Interviewer: The target is a Bacteroidota arsenate reductase (glutaredoxin), with this sequence: MKPIIYHNPRCTKSREALAWLEANGHEPVIVKYLDEALTYEVLDALLQTMDMDPRALIRINEADWKSHFADAELGDEELIYAMIEYPKLMQRPIVSWKNKAAVGRPLEAIKDLF

The starting nanobody, numbered sequentially like the target, is: QVQLQESGGGLVQPGGSLRLSCAASGSSVRTSIVGWYRQAPGKQREPVAISLFPTIISYAEPVKGRFTISRDNAQNKVYLQMNSLKPEDTAVYYCWLRPFGSTDDSWGQGTQVTVSS

The predicted pose of the binder on its target:
Amino acid sequence: MKPIIYHNPRCTKSREALAWLEANGHEPVIVKYLDEALTYEVLDALLQTMDMDPRALIRINEADWKSHFADAELGDEELIYAMIEYPKLMQRPIVSWKNKAAVGRPLEAIKDLF
Amino acid sequence: QVQLQESGGGLVQPGGSLRLSCAASGSSVRTSIVGWYRQAPGKQREPVAISLFPTIISYAEPVKGRFTISRDNAQNKVYLQMNSLKPEDTAVYYCWLRPFGSTDDSWGQGTQVTVSS
């Protein structure tokens, strides 16, 4: 069983998490979620595993959020679909390992999975 | 396979109203972006109303305040209420659907709307 990293190669924090995983003997499955959309089921499971409301995972300073969603009242399901349709909204990186997952902000959250 | 079937088009006088209906099968309206496009003779197909969610809707400027998109998730249908119709609204109107996270658009066959004295 390998850890999974939901990765944006253009993001410094995402690169730091991947580098730490590799330097510590892990071979993570790298999911580039900006290239291929996550399914509802995968994202919902990550949020449940992290015990996190969908709104807390959203990068509210993104242009897509401001343009489409900032003035709307959206429920949890709609927020998950918003991140699927506009994947730049999703905070990154996310690492999952066994029955745990964390956002790599700070990196210590990732280290604590192991 | 997604199929979209429009109805409700026809001939109407300026100032009149029409309600277009779109029955969807093979995909759920609730979990999709839905909308209406139109194509007037000699023009490109253009968006009229796009609904990301029931509460997040974008209208083309010429139709704002006159047209209303809505959906019925239980019957898996999309509607376009067109009020205060003008001759420039004359076009073939197309229902459009794209499931969230998909790159596959689906289109109906179109329904003619003609606004004329």
């Amino acid at each position: 069983m390998k850890p999974i990293i939901y990765h944006n190669p253009r993001c410094t924090k995402s690169r730091e998490a991947l580098a730490w995983l590799e330097a510590n003997g892990h071979e993570p499955v790298i999911v580039k979620y900006l290239d291929e959309a996550l399914t509802y089921e995968v994202l919902d499971a990550l949020l449940q595993t992290m015990d996190m409301d969908p709104r807390a995972l959203i990068r509210i300073n993104e242009a897509d959020w401001k343009s489409h969603f900032a003035d709307a009242e959206l429920g949890d399901e709609e927020l998950i679909y918003a991140m699927i349709e506009y994947p730049k909204l999703m905070q990154r990186p996310i690492v999952s390992w066994k029955n745990k997952a964390a956002v790599g902000r700070p990196l210590e959250a990732i280290k604590d999975l192991f | 396979q997604v199929q979209l079937q429009e109805s409700g088009g026809g001939l109407v006088q300026p100032g009149g109203s029409l309600r277009l209906s779109c029955a969807a099968s093979g995909s759920s309206v609730r979990t999709s972006i839905v909308g209406w496009y139109r194509q007037a003779p000699g023009k490109q197909r253009e968006p009229v109303a796009i609904s990301l969610f029931p509460t997040i809707i974008s209208y083309a400027e010429p139709v704002k305040g006159r047209f209303t998109i809505s959906r019925d998730n239980a019957q898996n249908k999309v509607y376009l209420q067109m009020n205060s119709l003008k001759p420039e609204d004359t076009a073939v109107y197309y229902c459009w659907l794209r499931p969230f996270g998909s790159t596959d658009d689906s289109w109906g066959q179109g329904t003619q709307v003609t606004v004329s004295s």

Designer: All the structures and binding effects here are predicted by computation, and none is measured.

Interviewer: The first step combines R30K in CDR1 with T55R in CDR2. What happens?

Designer: Computed binding goes down sharply. Lys30 keeps the salt bridge that Arg30 makes with the target's Glu77. Thr55 only grazes the target's Leu74, whereas Arg55 forms a salt bridge with Glu78 and a hydrogen bond to the Glu73 backbone. However, the binder's Arg98 loses its salt bridge to the target's Glu85, which may outweigh those gains. The starting design remains the baseline.

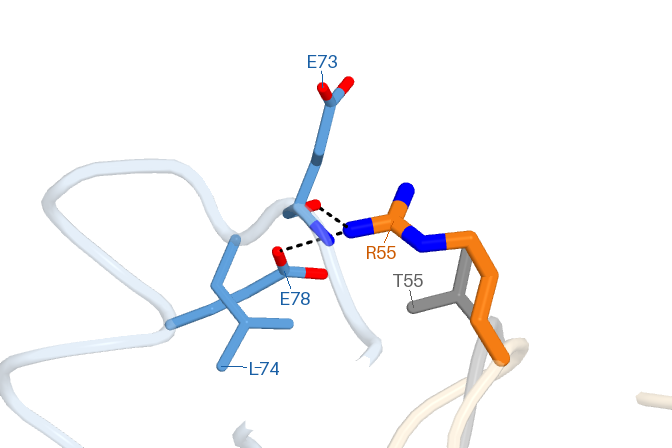
T55R near target Glu73, Leu74 and Glu78, with the old side chain gray, the new one orange and target residues blue. Each close-up shows one of several predicted models, with close polar atoms joined by dashes; a bond that most other predictions lack is treated as absent in the text.

Interviewer: What about R98Q and F100Y, both in CDR3?

Designer: The pair is strongly disfavored by the calculation. In the baseline, Arg98 pairs with the target's Glu85 and Phe100 rests against its Tyr81. Glutamine removes the positive charge, and tyrosine adds a polar hydroxyl. Either could matter, but the variant has no reliable placement on the target, so its contacts are unknown.

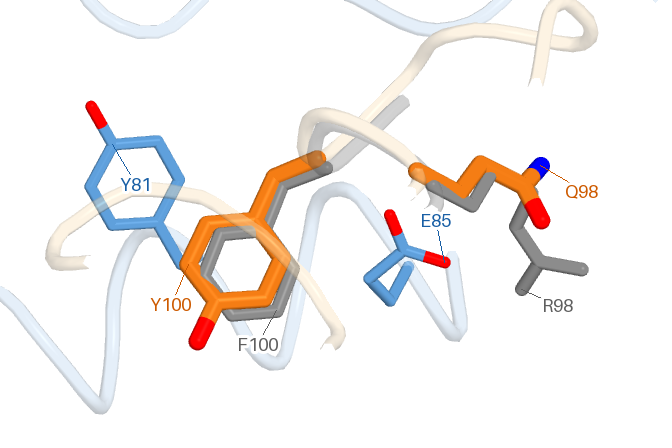
F100Y and R98Q with target Tyr81 and Glu85.

Interviewer: And L52I in CDR2 with F100L?

Designer: This is expected to be a much weaker binder. Leu52 normally touches the target's Phe69, and isoleucine moves the side chain's branch closer to the backbone. Leu100 gives up the flat ring that meets the target's Tyr81. The binding geometry becomes uncertain, so preserving hydrophobicity alone seems insufficient.

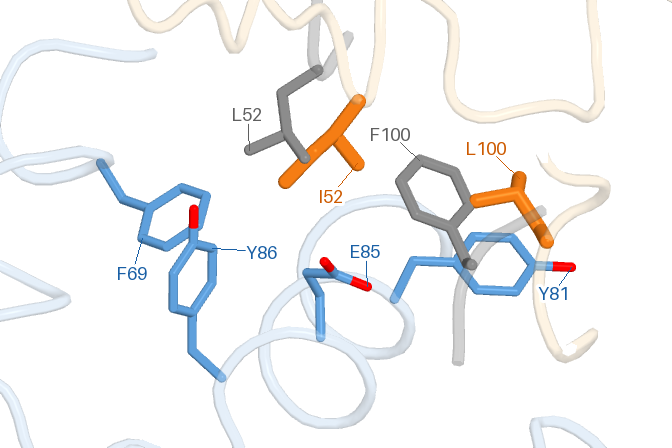
L52I and F100L with target Phe69, Tyr81, Glu85 and Tyr86.

Interviewer: How does T31I in CDR1 fare alongside L52R?

Designer: It ranks far lower. Thr31 lies against the target's Tyr81, and isoleucine is larger and less polar. Arg52 puts a long, charged side chain where leucine meets the target's Phe69. Burying a charge there could be costly, though without a dependable model of the complex that is only an inference.

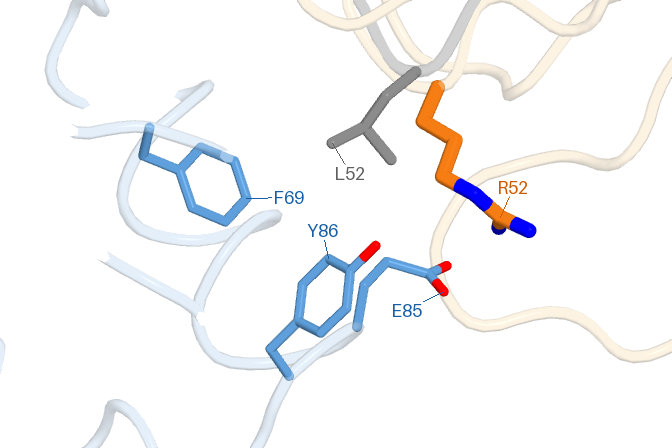
L52R with target Phe69, Glu85 and Tyr86.

Interviewer: Suppose the mutations are I33L in CDR1 and R98Y.

Designer: They are predicted to destabilize the complex severely. Both original residues meet the target's Glu85, Ile33 through close packing and Arg98 through charge. Leucine reshapes the first side chain, and tyrosine cannot make the second's salt bridge. No convincing arrangement emerges to show which matters more.

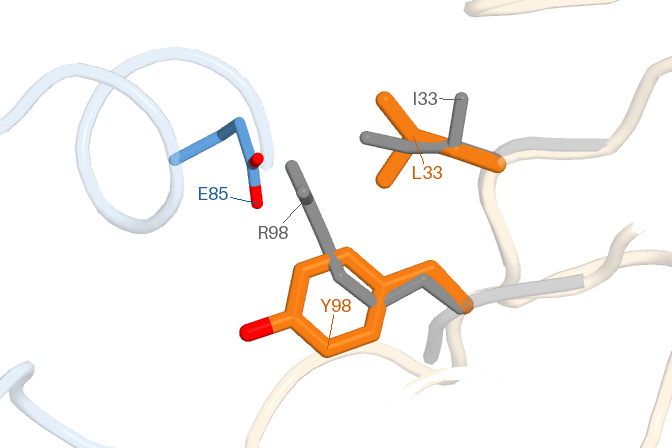
R98Y and I33L near target Glu85, laid onto the baseline's pose.

Interviewer: What does I33V do together with G101K in CDR3?

Designer: Computed binding falls a long way, and the nanobody's position is unresolved. Valine shortens the side chain that touches the target's Glu85. Gly101 hydrogen bonds to that same glutamate through its backbone. Lysine might seem a natural partner for an acid, but glycine permits backbone shapes that other residues adopt less easily, and this loop may need one.

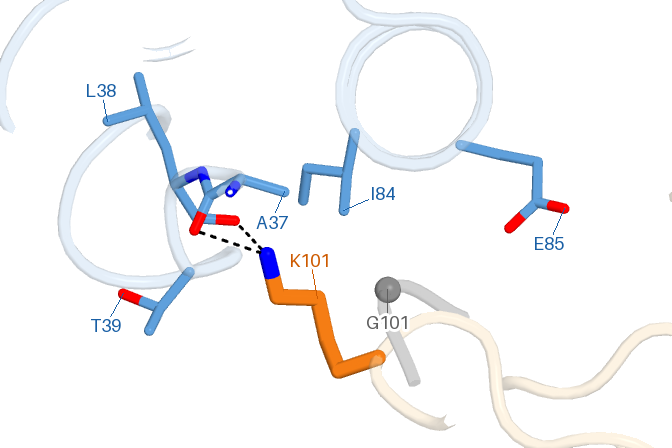
G101K with target Ala37, Ile84 and Glu85 among the residues drawn.

Interviewer: And G101K paired with R30Y instead?

Designer: That also ranks far below the baseline, with no trustworthy binding mode. Tyr30 lacks the charge for Arg30's salt bridge to the target's Glu77, while Lys101 again replaces the glycine bonded to Glu85. Two poor results cast suspicion on the lysine, but each includes another mutation.

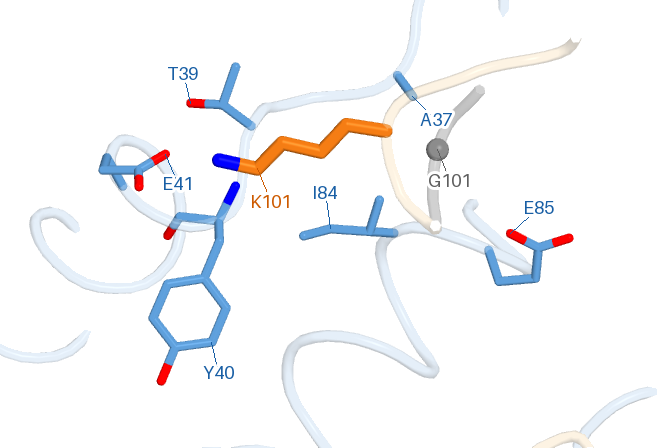
G101K near target Ala37, Ile84 and Glu85, laid onto the baseline's pose.

Interviewer: What comes of changing neighbors in CDR2, with L52V and F53Y?

Designer: The calculation disfavors them heavily. Phe53 sits among the target's Phe69, Leu74, Glu78 and Tyr81, a largely nonpolar setting where an added hydroxyl may lack room or a partner. Valine offers less reach toward Phe69 than Leu52 does. Both explanations are tentative, since the variant cannot be placed with confidence.

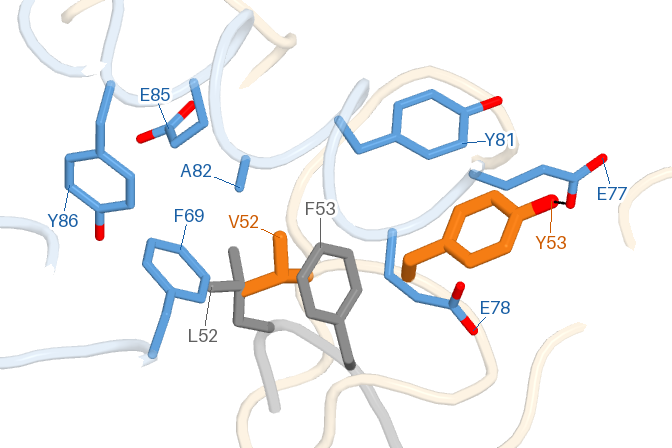
F53Y and L52V with target residues including Phe69, Glu78 and Tyr81.

Interviewer: How about F53Y with G101S?

Designer: A much weaker binder is expected. Leu52 is intact this time, but the hydroxyl is again added to the ring that contacts the target's Phe69 and Tyr81. Even a small serine could constrain the backbone that bonds to its Glu85. The model leaves the new contacts unsettled, and the starting design is still the baseline.

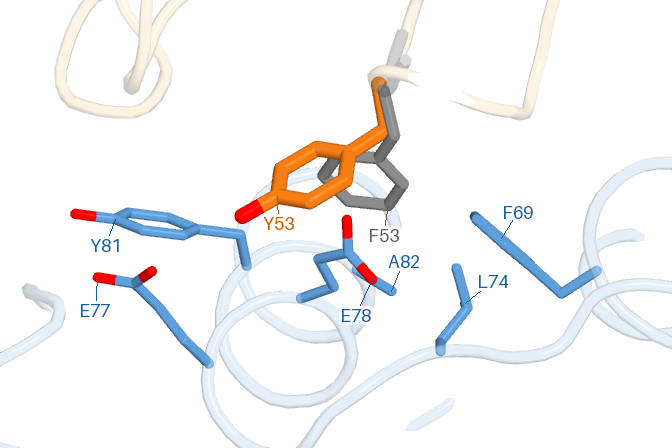
F53Y near target Phe69, Leu74, Glu78 and Tyr81, laid onto the baseline's pose.

Interviewer: What is the result of T31V with I56V in CDR2?

Designer: Computed binding goes up, and this becomes the baseline. Val31 keeps threonine's contact with the target's Tyr81, replacing a hydroxyl with a methyl in nearly the same shape, which plausibly suits an aromatic neighbor. Ile56 touches the target's Phe69, Ala72 and Leu74, while Val56 retains only Phe69. That smaller footprint doesn't explain the gain, and neither mutation can be credited separately.

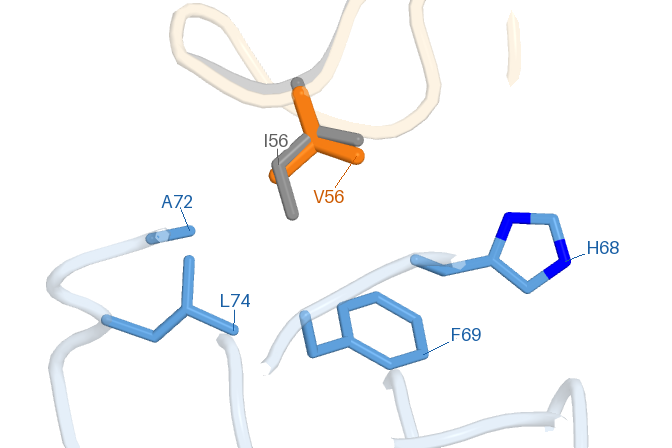
I56V with target His68, Phe69, Ala72 and Leu74.

Interviewer: From there, what do V31I and F100M do?

Designer: The variant ranks lower. Ile31 still touches the target's Tyr81, and Met100 touches Tyr81 and Glu85, as Phe100 does in this baseline. The losses lie elsewhere: the binder's Leu52 drops a contact with the target's Tyr86, and Arg98 loses its bridge to Glu85. The altered shapes may shift the fit slightly. Val31 and Phe100 stay.

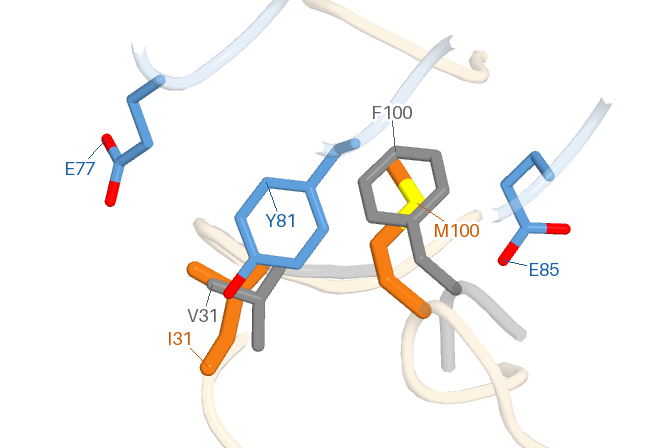
F100M and V31I with target Glu77, Tyr81 and Glu85.

Interviewer: What about V56L and R98K?

Designer: Together they are predicted to stabilize the complex, so both carry forward into a new baseline. Leu56 keeps the contact with the target's Phe69 and reaches Ala72, which valine does not. Lys98 preserves the salt bridge to its Glu85, suggesting that positive charge matters more than arginine's particular shape. The binder's Phe53 loses a contact with the target's Ala82. Leucine's added reach may help, but the two mutations aren't separated.

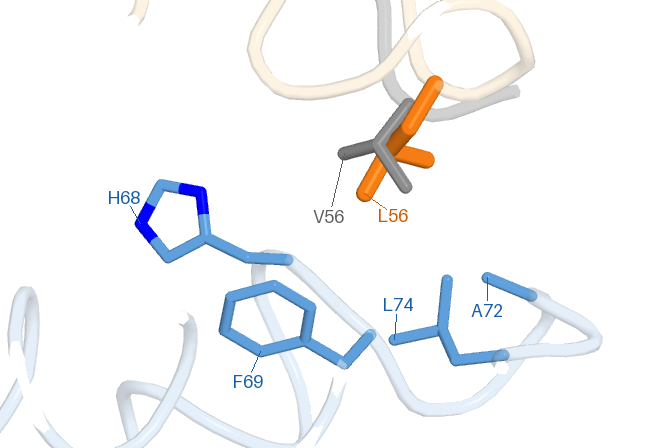
V56L with target His68, Phe69, Ala72 and Leu74.

Interviewer: How does that baseline respond to V31M and L52G?

Designer: Predicted binding drops steeply. Methionine puts a long, flexible chain where compact Val31 meets the target's Tyr81. Glycine removes the side chain that touches its Phe69 and loosens the CDR2 backbone. Crowding or an empty space could be responsible, but the modelled complex is too uncertain to say.

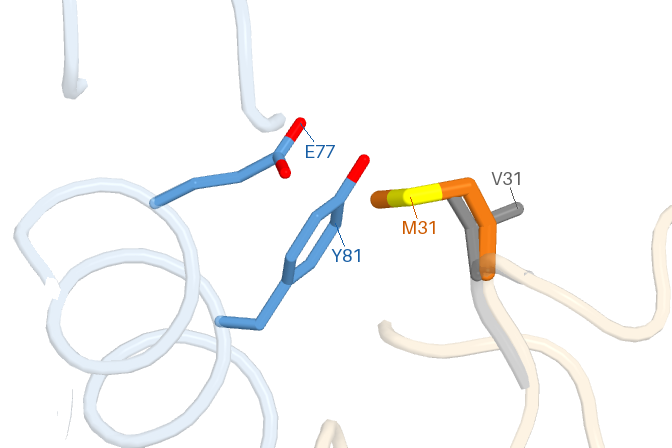
V31M near target Glu77 and Tyr81, laid onto the baseline's pose.

Interviewer: And F53L with F100W?

Designer: The calculation strongly disfavors that combination and finds no dependable orientation for it. Both phenylalanines contact the target's Tyr81, with Phe53 also reaching Phe69, Leu74 and Glu78, and Phe100 reaching Glu85. Leucine may fill the first site too poorly, while tryptophan may be too bulky for the second.

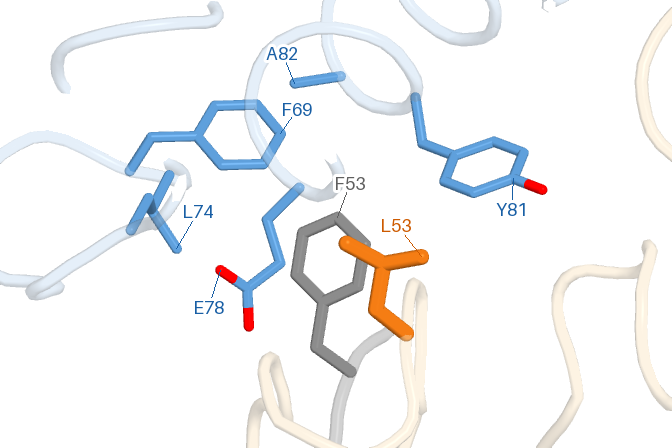
F53L with target Phe69, Leu74, Glu78, Tyr81 and Ala82.

Interviewer: What happens with L52I and F53D?

Designer: They are predicted to destabilize the complex greatly. Both original side chains meet the target's Phe69. Isoleucine changes the shape of one, and aspartate replaces the other with a small negative group, close to the target's Glu78. Lost nonpolar contact and charge repulsion are plausible causes, though no reliable structure confirms them.

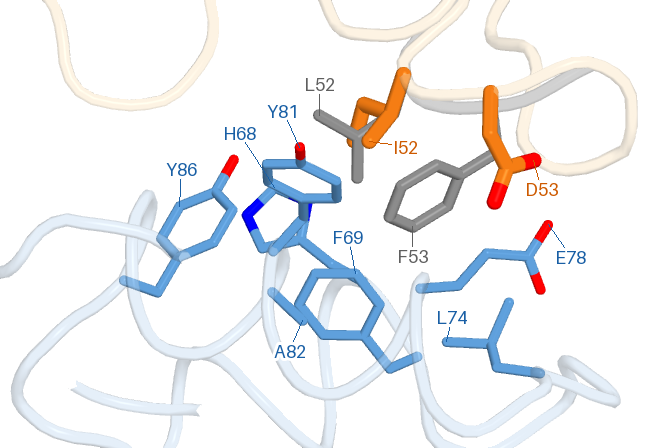
F53D and L52I near target Phe69, Leu74, Glu78 and Tyr81, laid onto the baseline's pose.

Interviewer: Where does F53I with F100L rank?

Designer: Far below the baseline. Both replacements are hydrophobic, but the binder loses the aromatic rings that flank the target's Tyr81. Branched side chains probably cannot reproduce those broad, flat surfaces. Where this variant would sit is unclear.

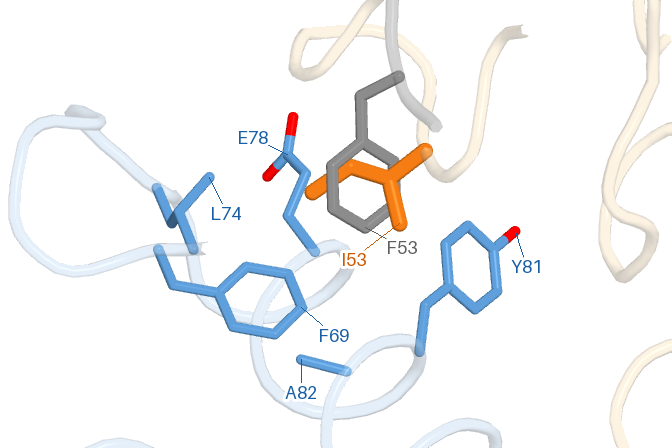
F53I with target Phe69, Leu74, Glu78, Tyr81 and Ala82.

Interviewer: What do V31Y and L56F give?

Designer: This is expected to be a far weaker binder. Here rings are added, replacing Val31 beside the target's Tyr81 and Leu56 beside its Phe69 and Ala72. Aromatic neighbors can stack well, but only with enough room and a suitable angle. Excess bulk is a reasonable guess, as the prediction yields no firm geometry.

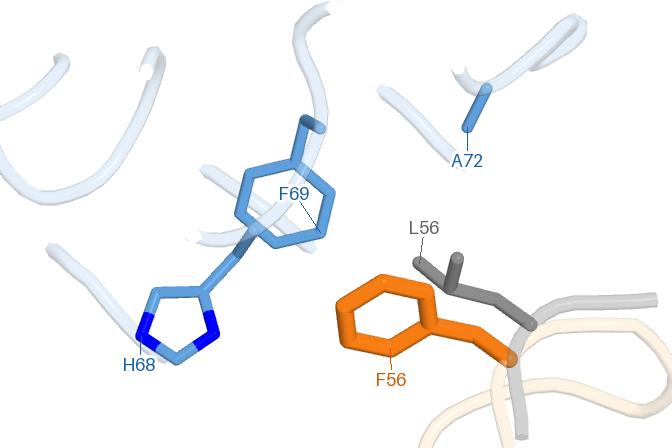
L56F with target His68, Phe69 and Ala72.

Interviewer: And R30G with F100Q?

Designer: Computed binding goes down dramatically, and the baseline stands. Glycine cannot make Arg30's salt bridge to the target's Glu77, and glutamine puts a polar amide in place of the ring against its Tyr81 and Glu85. With no credible model of this complex, the two effects can't be disentangled.

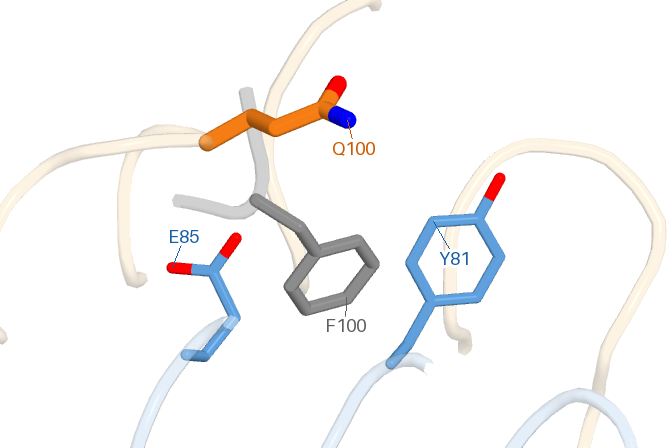
F100Q with target Tyr81 and Glu85.

Interviewer: Which design comes out best overall?

Designer: The one carrying T31V, I56L and R98K relative to the start. It ranks far higher than the starting nanobody, and its interface is predicted with confidence. Its sequence is: QVQLQESGGGLVQPGGSLRLSCAASGSSVRVSIVGWYRQAPGKQREPVAISLFPTLISYAEPVKGRFTISRDNAQNKVYLQMNSLKPEDTAVYYCWLKPFGSTDDSWGQGTQVTVSS

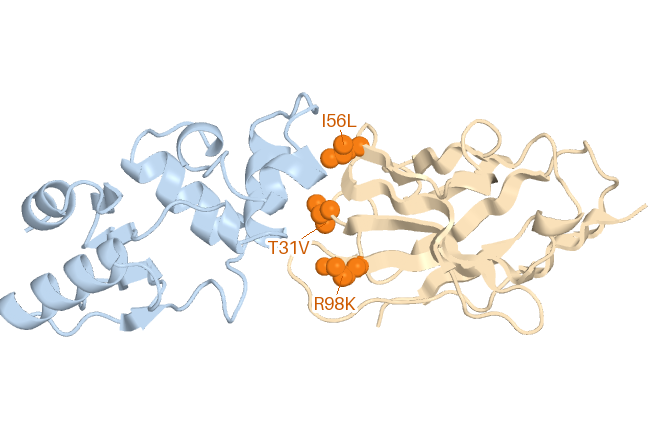
The whole final complex, with the target pale blue, the binder pale orange and side chains that differ from the start as orange spheres.

Interviewer: So what does this target want from a binder?

Designer: The predictions favor close nonpolar contact around the target's Phe69 and Tyr81, with positive charges for its Glu77 and Glu85. On the binder, Phe53 spans the target's Phe69, Leu74, Glu78 and Tyr81, supported by Leu52 against Phe69 and a medium aliphatic residue, Leu56, against Phe69 and Ala72. Compact Val31 and aromatic Phe100 meet Tyr81.

The binder's Arg30 pairs with the target's Glu77. Glu85 receives a salt bridge from the binder's Lys98, a backbone hydrogen bond from Gly101, and contacts from Ile33 and Phe100. Every variant that loses the charge or the bridge at position 98 ranks lower, even one that gains a salt bridge elsewhere.

The calculations argue against replacing the binder's Ile33, Leu52, Phe53, Phe100 or Gly101, removing the charge at 30 or 98, or adding large side chains at 31 and 56. Because every step changes two residues, these preferences are inferred from pairs. The favored pairs are conservative changes that preserve both salt bridges and both phenylalanines.